The target is a DUF7344 domain-containing protein from Halobacteria.

Target sequence: MDLRRFLSSRIARKPPAIDLAPDDVYTVLSAERRRHVLLILDGNVAGKVPLRELARQVASRETDTERSAVSTDSIQPTYVSLYQSHLPVLDRHGAVEWDQELNLICEGNSVSGLANIIREIDDRTQHD

Starting binder sequence: MSPLERFEAKLQEIREQFPGLSPEQEERLKQYRRAFEFWLAEPDEDDDDDDDDAARLADKFVQNTIAEFRAEQAANR

Here is the predicted structure of the unmutated complex.
Amino acid sequence: MDLRRFLSSRIARKPPAIDLAPDDVYTVLSAERRRHVLLILDGNVAGKVPLRELARQVASRETDTERSAVSTDSIQPTYVSLYQSHLPVLDRHGAVEWDQELNLICEGNSVSGLANIIREIDDRTQHD
Amino acid sequence: MSPLERFEAKLQEIREQFPGLSPEQEERLKQYRRAFEFWLAEPDEDDDDDDDDAARLADKFVQNTIAEFRAEQAANR
Repeated sequence: MDLRRFLSSRIARKPPAIDLAPDDVYTVLSAERRRHVLLILDGNVAGKVPLRELARQVASRETDTERSAVSTDSIQPTYVSLYQSHLPVLDRHGAVEWDQELNLICEGNSVSGLANIIREIDDRTQHD
Repeated sequence: MSPLERFEAKLQEIREQFPGLSPEQEERLKQYRRAFEFWLAEPDEDDDDDDDDAARLADKFVQNTIAEFRAEQAANR
């Protein structure tokens, strides 16, 4: 973990910046799978996630199933939809950084702010 | 025939079904091939891939790609 990021989370508590126009924020946040991606990346200490693992964690959230118990039959449709639909949207708007040569999804500068919006909406609308 | 060679053949069938793909659409097909390669090469250590997993993934990619290209052709009319 970057020491600067660690210290920022403990010492300076400014609101996370979001470097997207409001209409792009609405687009990025409009799909549940994209919201799962942002939450997973925000919680990931390494800052990079292989796509197959990302698809497993998204499928885990969608089926309320422990990560290690998610079946390949659940992961495959998530993998396809992330690659063909959702990651292009997230990457095009700068919400994530998609290294397609390594098939790694990296948090972008706005992931923390977007994840904060998602959590704030959840807190204000319904507790689960 | 390897799973990757079968997938490449399916991608070529898509090219024949949709003549005149844009350079962007052609690049997406190349990217989908690489996504399939990554799946084959980097299985999660907690999973056992079986002989049919690759074929099922290939079919999902193909079906989604055809649906995408049909929608894109309709939007361009």

All structures and binding effects described here are computed predictions, not measurements.

Q: The starting binder is the first template. Its F61, in helix 3, packs against target Y79, V80 and Q84. What does F61Y do?

A: The edit is strongly disfavored by the calculation, and no reliable binding pose emerges. The added hydroxyl may fit this largely nonpolar contact poorly in the present setting.

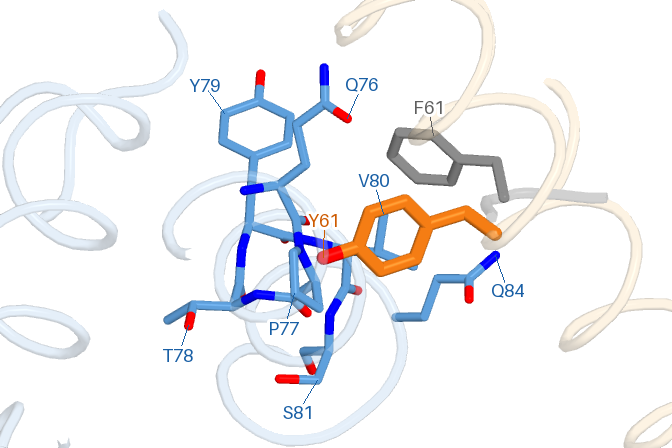
F61Y overlaid on the template's pose near target Y79, V80 and Q84, with the old side chain gray, the new one orange and target residues blue. Throughout, dashed lines are the polar contacts of just the one model drawn; the text follows the consensus of the predictions, so the two can differ.

Q: Binder A35, in helix 2, touches target Y83 and hydrogen-bonds through its backbone to Y79. Binder loop residue D49 pairs with target R52. How do A35F and D49E fare together?

A: The design is predicted to bind more weakly. F35 lies against both tyrosines but loses the backbone bond, while E49 finds no lasting partner. Crowding at 35 or the missing salt bridge could be responsible.

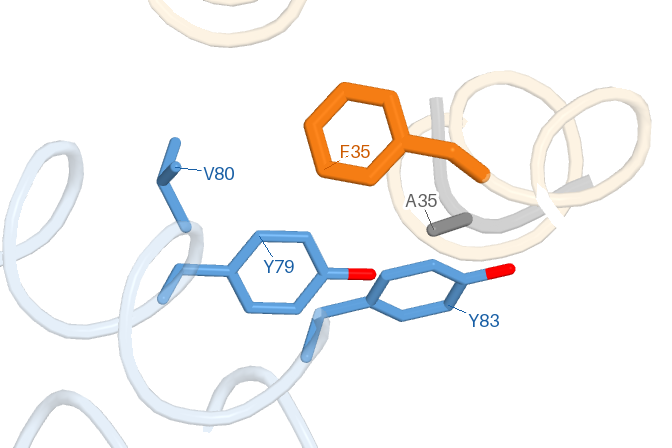
A35F with target Y79, V80 and Y83.

Q: Binder W39, in helix 2, contacts target R52, T72, I75, Q76 and Y79, while binder loop residue D44 pairs with target R56. What follows from W39Y with D44T?

A: This design outperforms in silico and becomes the template. Y39 covers less surface but adds a side-chain hydrogen bond to target R52 and a backbone bond to Y79. T44 gives up the salt bridge and rests against R52. A smaller ring with a polar tip may suit the site, though either edit could supply the gain.

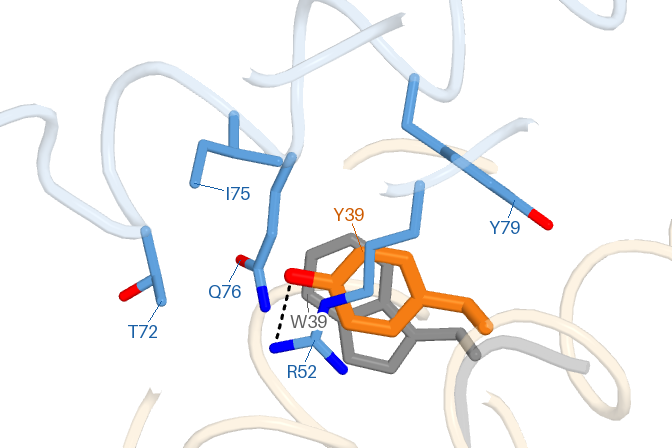
W39Y with target R52, T72, I75, Q76 and Y79.

Q: Binder E42, in helix 2, lies against target R52 and hydrogen-bonds to its backbone. What happens with E42K?

A: The edit is predicted to impair binding severely, leaving no dependable pose. Lysine probably both forfeits the hydrogen bond and repels the arginine.

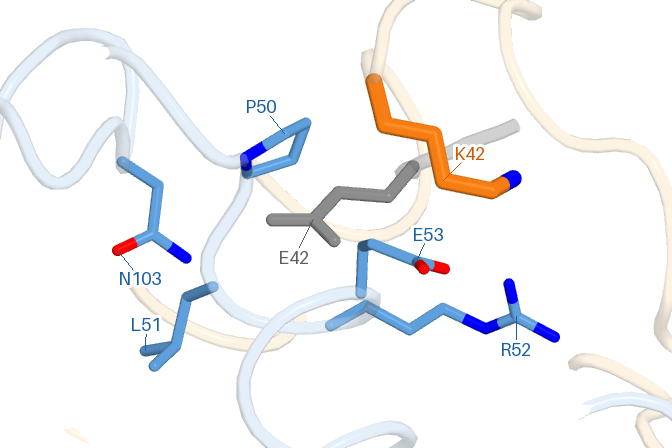
E42K near target P50, R52 and N103.

Q: Binder A35 sits against target Y79 and Y83, and binder F61 against target Y79, V80 and Q84. What about A35L plus F61H?

A: The pair underperforms badly in silico, with no trustworthy placement on the target. Leucine may crowd the tyrosines, or histidine may be too polar beside the valine.

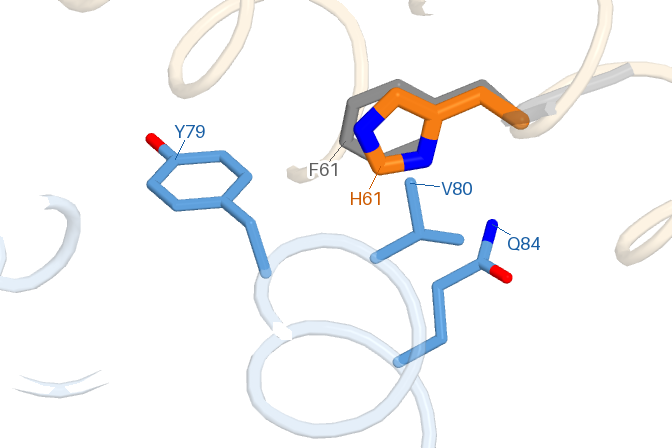
F61H overlaid on the template's pose near target Y79, V80 and Q84.

Q: In binder helix 2, Q31 touches target Y83 and bonds to it through the backbone, while Y32 packs against target Y83 and Q84. How does Q31L with Y32V compare?

A: Weaker binding is predicted. L31 preserves the old contacts, but V32 scarcely reaches either partner, and binder Y39 loses its backbone bond to target Y79. Removing the ring at 32 is the likelier cause, although it is not tested alone.

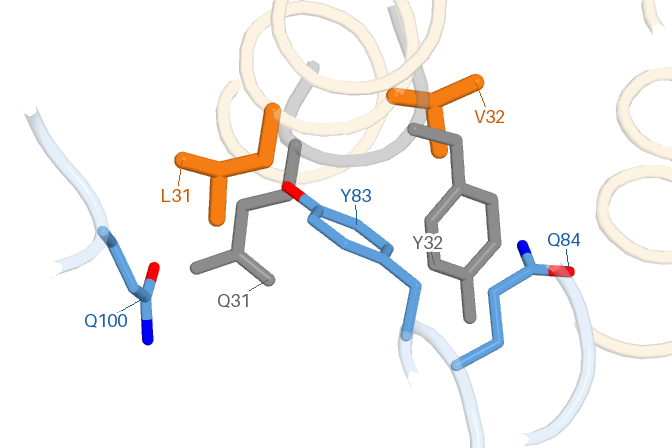
Q31L and Y32V with target Y83, Q84 and Q100.

Q: Binder Q31 meets the target only at Y83. What does Q31S do?

A: It is predicted to improve binding and joins the template. S31 keeps the existing contacts and adds a side-chain hydrogen bond to target Y83. Its short side chain apparently holds a hydroxyl at a suitable distance.

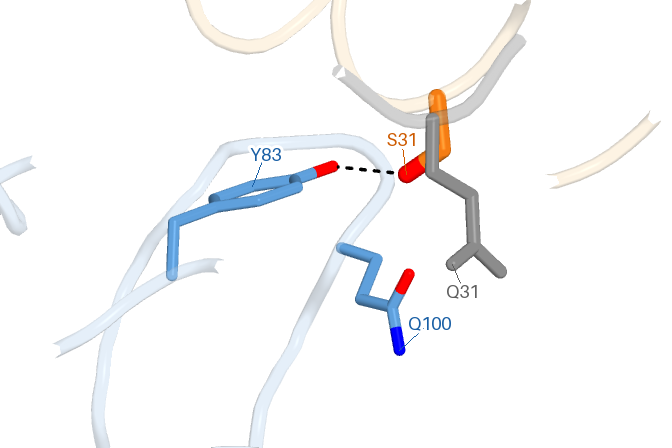
Q31S with target Y83 and Q100.

Q: In binder helix 3, R56 pairs with target D73, and L57 packs against target Q76 and bonds to it through the backbone. What comes of R56M and L57V?

A: The calculation heavily disfavors them and yields no convincing pose. Methionine cannot form the salt bridge, and valine is shorter than leucine and less suited to a helix. Either could matter.

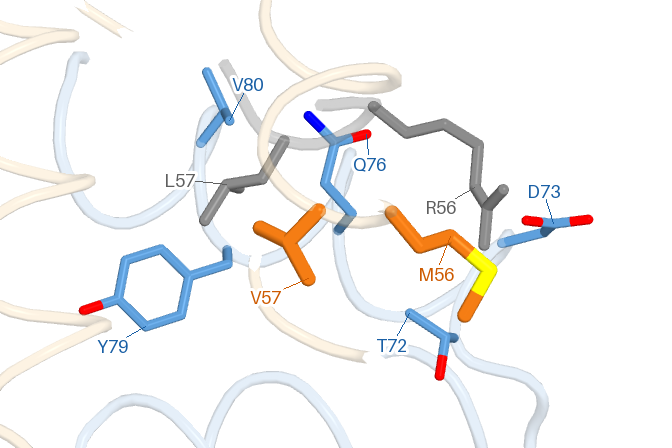
R56M and L57V near target D73, Q76 and V80.

Q: Binder A35 touches target Y83 and makes a backbone bond to Y79. What is the effect of A35G?

A: The design is predicted to bind more tightly, so G35 is carried forward. Its backbone bonds to both target tyrosines, and binder F61 now reaches Y83. Removing the methyl group probably lets the helix approach more closely, consistent with the poorer designs containing F35 or L35.

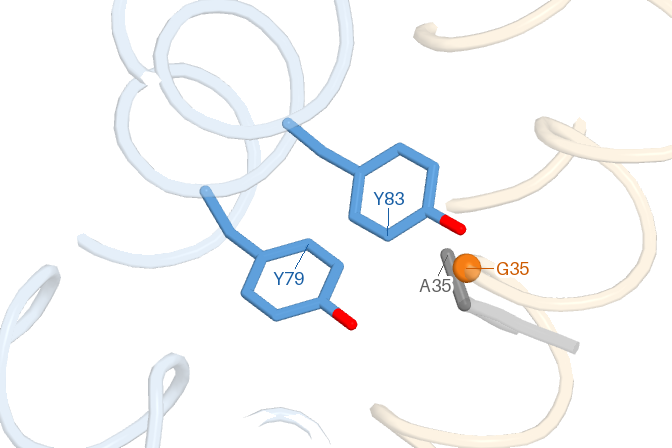
A35G with target Y79 and Y83.

Q: Binder S31 hydrogen-bonds to target Y83, and binder N64, in helix 3, touches and hydrogen-bonds to target Q84. How do S31K and N64R perform?

A: They are predicted to bind much more weakly. K31 retains only the backbone bond, while R64 spreads across target V80, S81, Q84 and S85. Losing the serine's bond may contribute, but the contacts do not fully explain so large a drop.

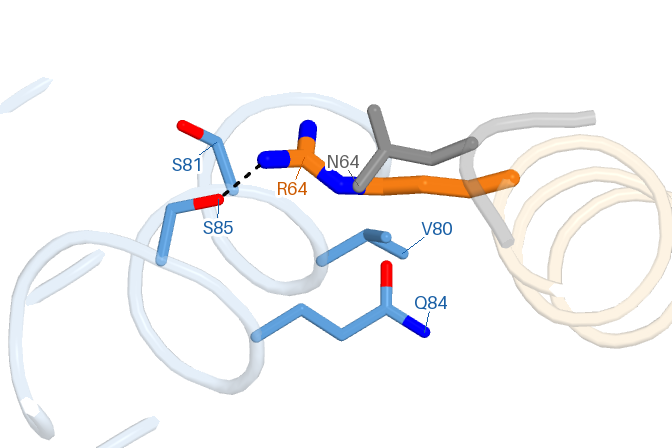
N64R with target V80, S81, Q84 and S85.

Q: Binder loop residue D48 has no persistent contact with the target. What does D48E change?

A: Predicted binding is about the same, and the template stays. E48 also lacks a partner, and binder D46 loses contact with target R52 and T72. The loop seems to tolerate some rearrangement.

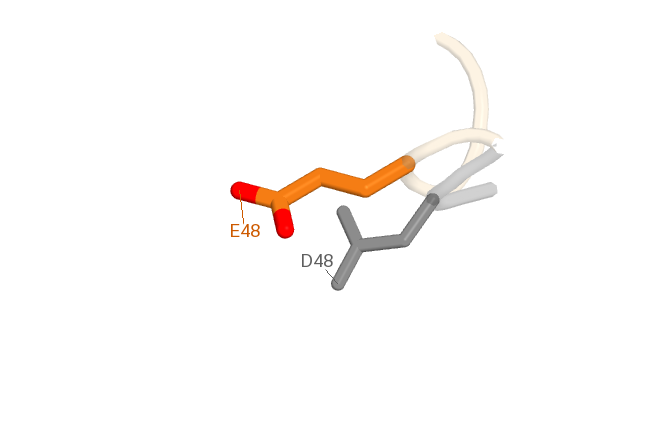
D48E, with no target residue close enough to draw.

Q: Binder K60, in helix 3, contacts target Q76 and P77, while binder F61 packs against target Y79, V80, Y83 and Q84. What results from K60E with F61Y?

A: The calculation shows no clear preference, so neither is kept. E60 touches target P77 and V80, and Y61 retains only V80 and Q84. Since F61Y alone fares so poorly in the starting binder, its effect seems to depend on context, whether E60 or the intervening edits.

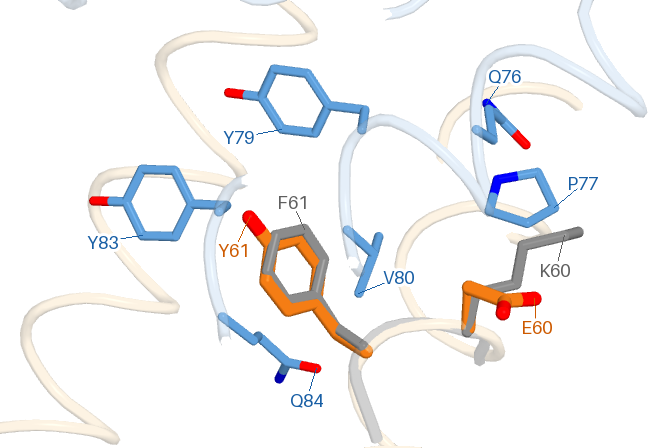
K60E and F61Y with target Q76, P77, Y79, V80, Y83 and Q84.

Q: In this template's helix 3, R56 only grazes target D73 and Q76, and E68 only grazes target Q84. What do R56K and E68D do?

A: The design roughly matches the template in silico and is set aside. K56 forms a salt bridge with target D73, while D68 has no stable contact. Both edits preserve charge at marginal contacts, which may explain the tolerance.

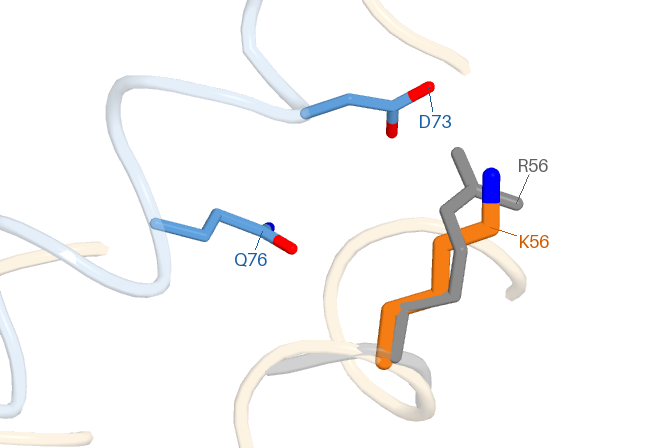
R56K with target D73 and Q76.

Q: Binder D49 pairs with target R52, and binder L57 packs against and backbone-bonds to target Q76. How does D49P with L57S fare?

A: Binding is predicted to be greatly impaired, and no credible pose is found. Proline removes a charge and constrains the loop, while serine removes nonpolar bulk. Their effects cannot be separated.

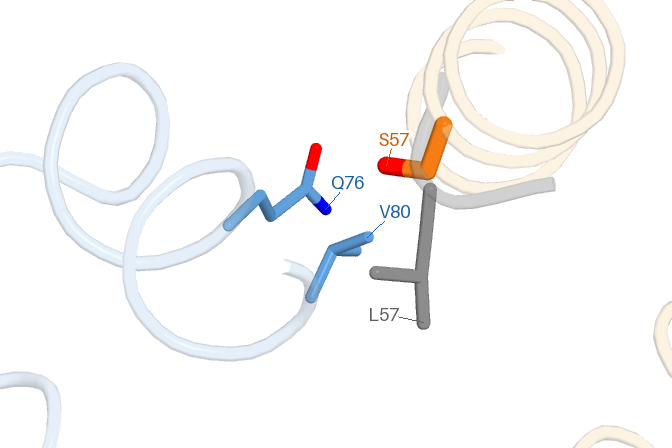
L57S overlaid on the template's pose near target Q76 and V80.

Q: Binder loop residue P43 has no lasting target contact, and D53, in binder helix 3, makes a backbone bond to target Q76. What about P43A and D53S?

A: The pair is favored by the calculation and enters the template. A43 brushes target R52, and S53 keeps the backbone bond. Binder E42 gains a bond to target N103, and binder D46 switches from target R52 to R67. The loop may settle more comfortably, but neither edit can be credited alone.

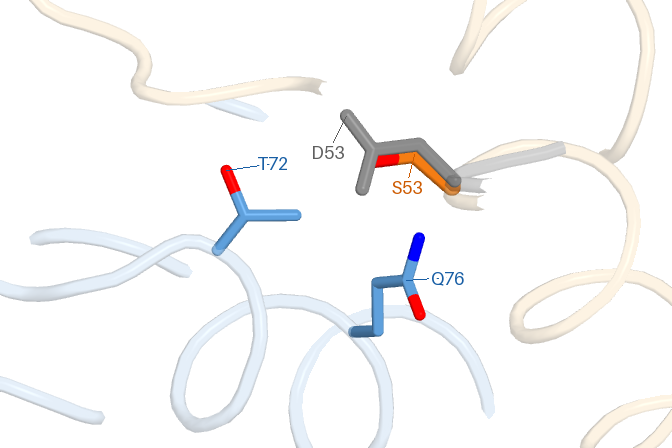
D53S with target T72 and Q76.

Q: Binder F38, in helix 2, packs against target E101, L102 and N103. What does F38Y do?

A: Predicted binding is essentially unchanged, so F38 remains. Y38 keeps the contact with target N103 and bonds to the backbone of Q100, but leaves E101 and L102. The new bond may simply offset the lost packing.

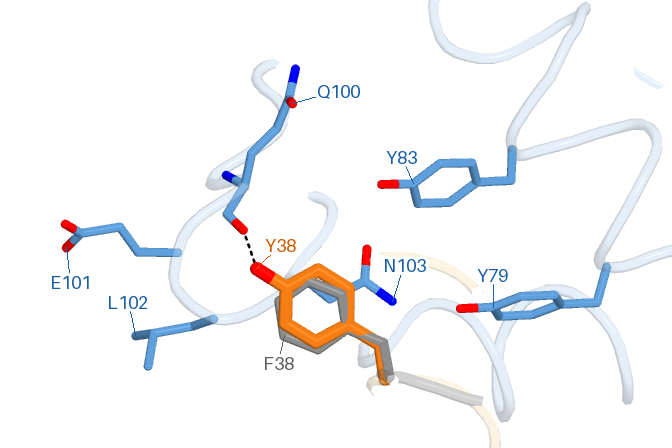
F38Y with target Q100, E101, L102 and N103.

The best design carries Q31S, A35G, W39Y, P43A, D44T and D53S, and far outperforms the starting binder in silico.

Final binder sequence: MSPLERFEAKLQEIREQFPGLSPEQEERLKSYRRGFEFYLAEATEDDDDDDDSAARLADKFVQNTIAEFRAEQAANR

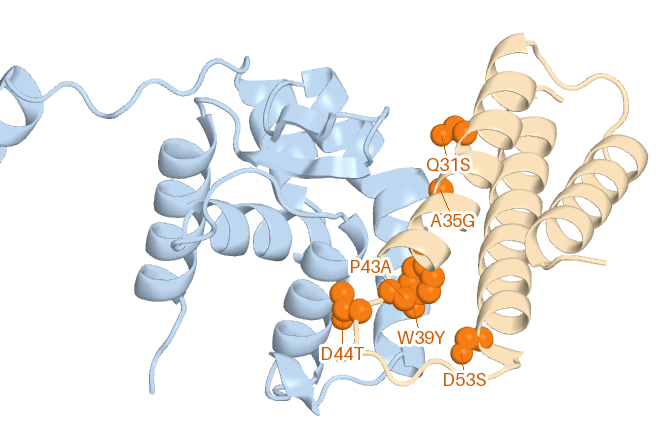
The final complex, with the target pale blue, the binder pale orange and side chains that differ from the start as orange spheres.

Against target Y79 and Y83, the predictions favor a close-fitting binder helix with serine at 31 and glycine at 35. Designs with bulkier residues at 35 or valine replacing Y32 underperform, though each carries a second edit. Binder position 38 accepts phenylalanine or tyrosine.

Around target R52, the favored arrangement is binder Y39, E42 and an acidic loop, whose D46, D47 and D49 pair with target R52, R56 and R67. A positive charge at binder position 42 is the clearest thing to avoid.

Along target Q76, V80 and Q84, the best model uses nonpolar binder L57 and F61, with N64 and T65 supplying hydrogen bonds. Phenylalanine is the safer choice at 61, where tyrosine is tolerated in only one of two settings. The paired edits also caution against shortening L57, or removing the charges at binder positions 49 and 56.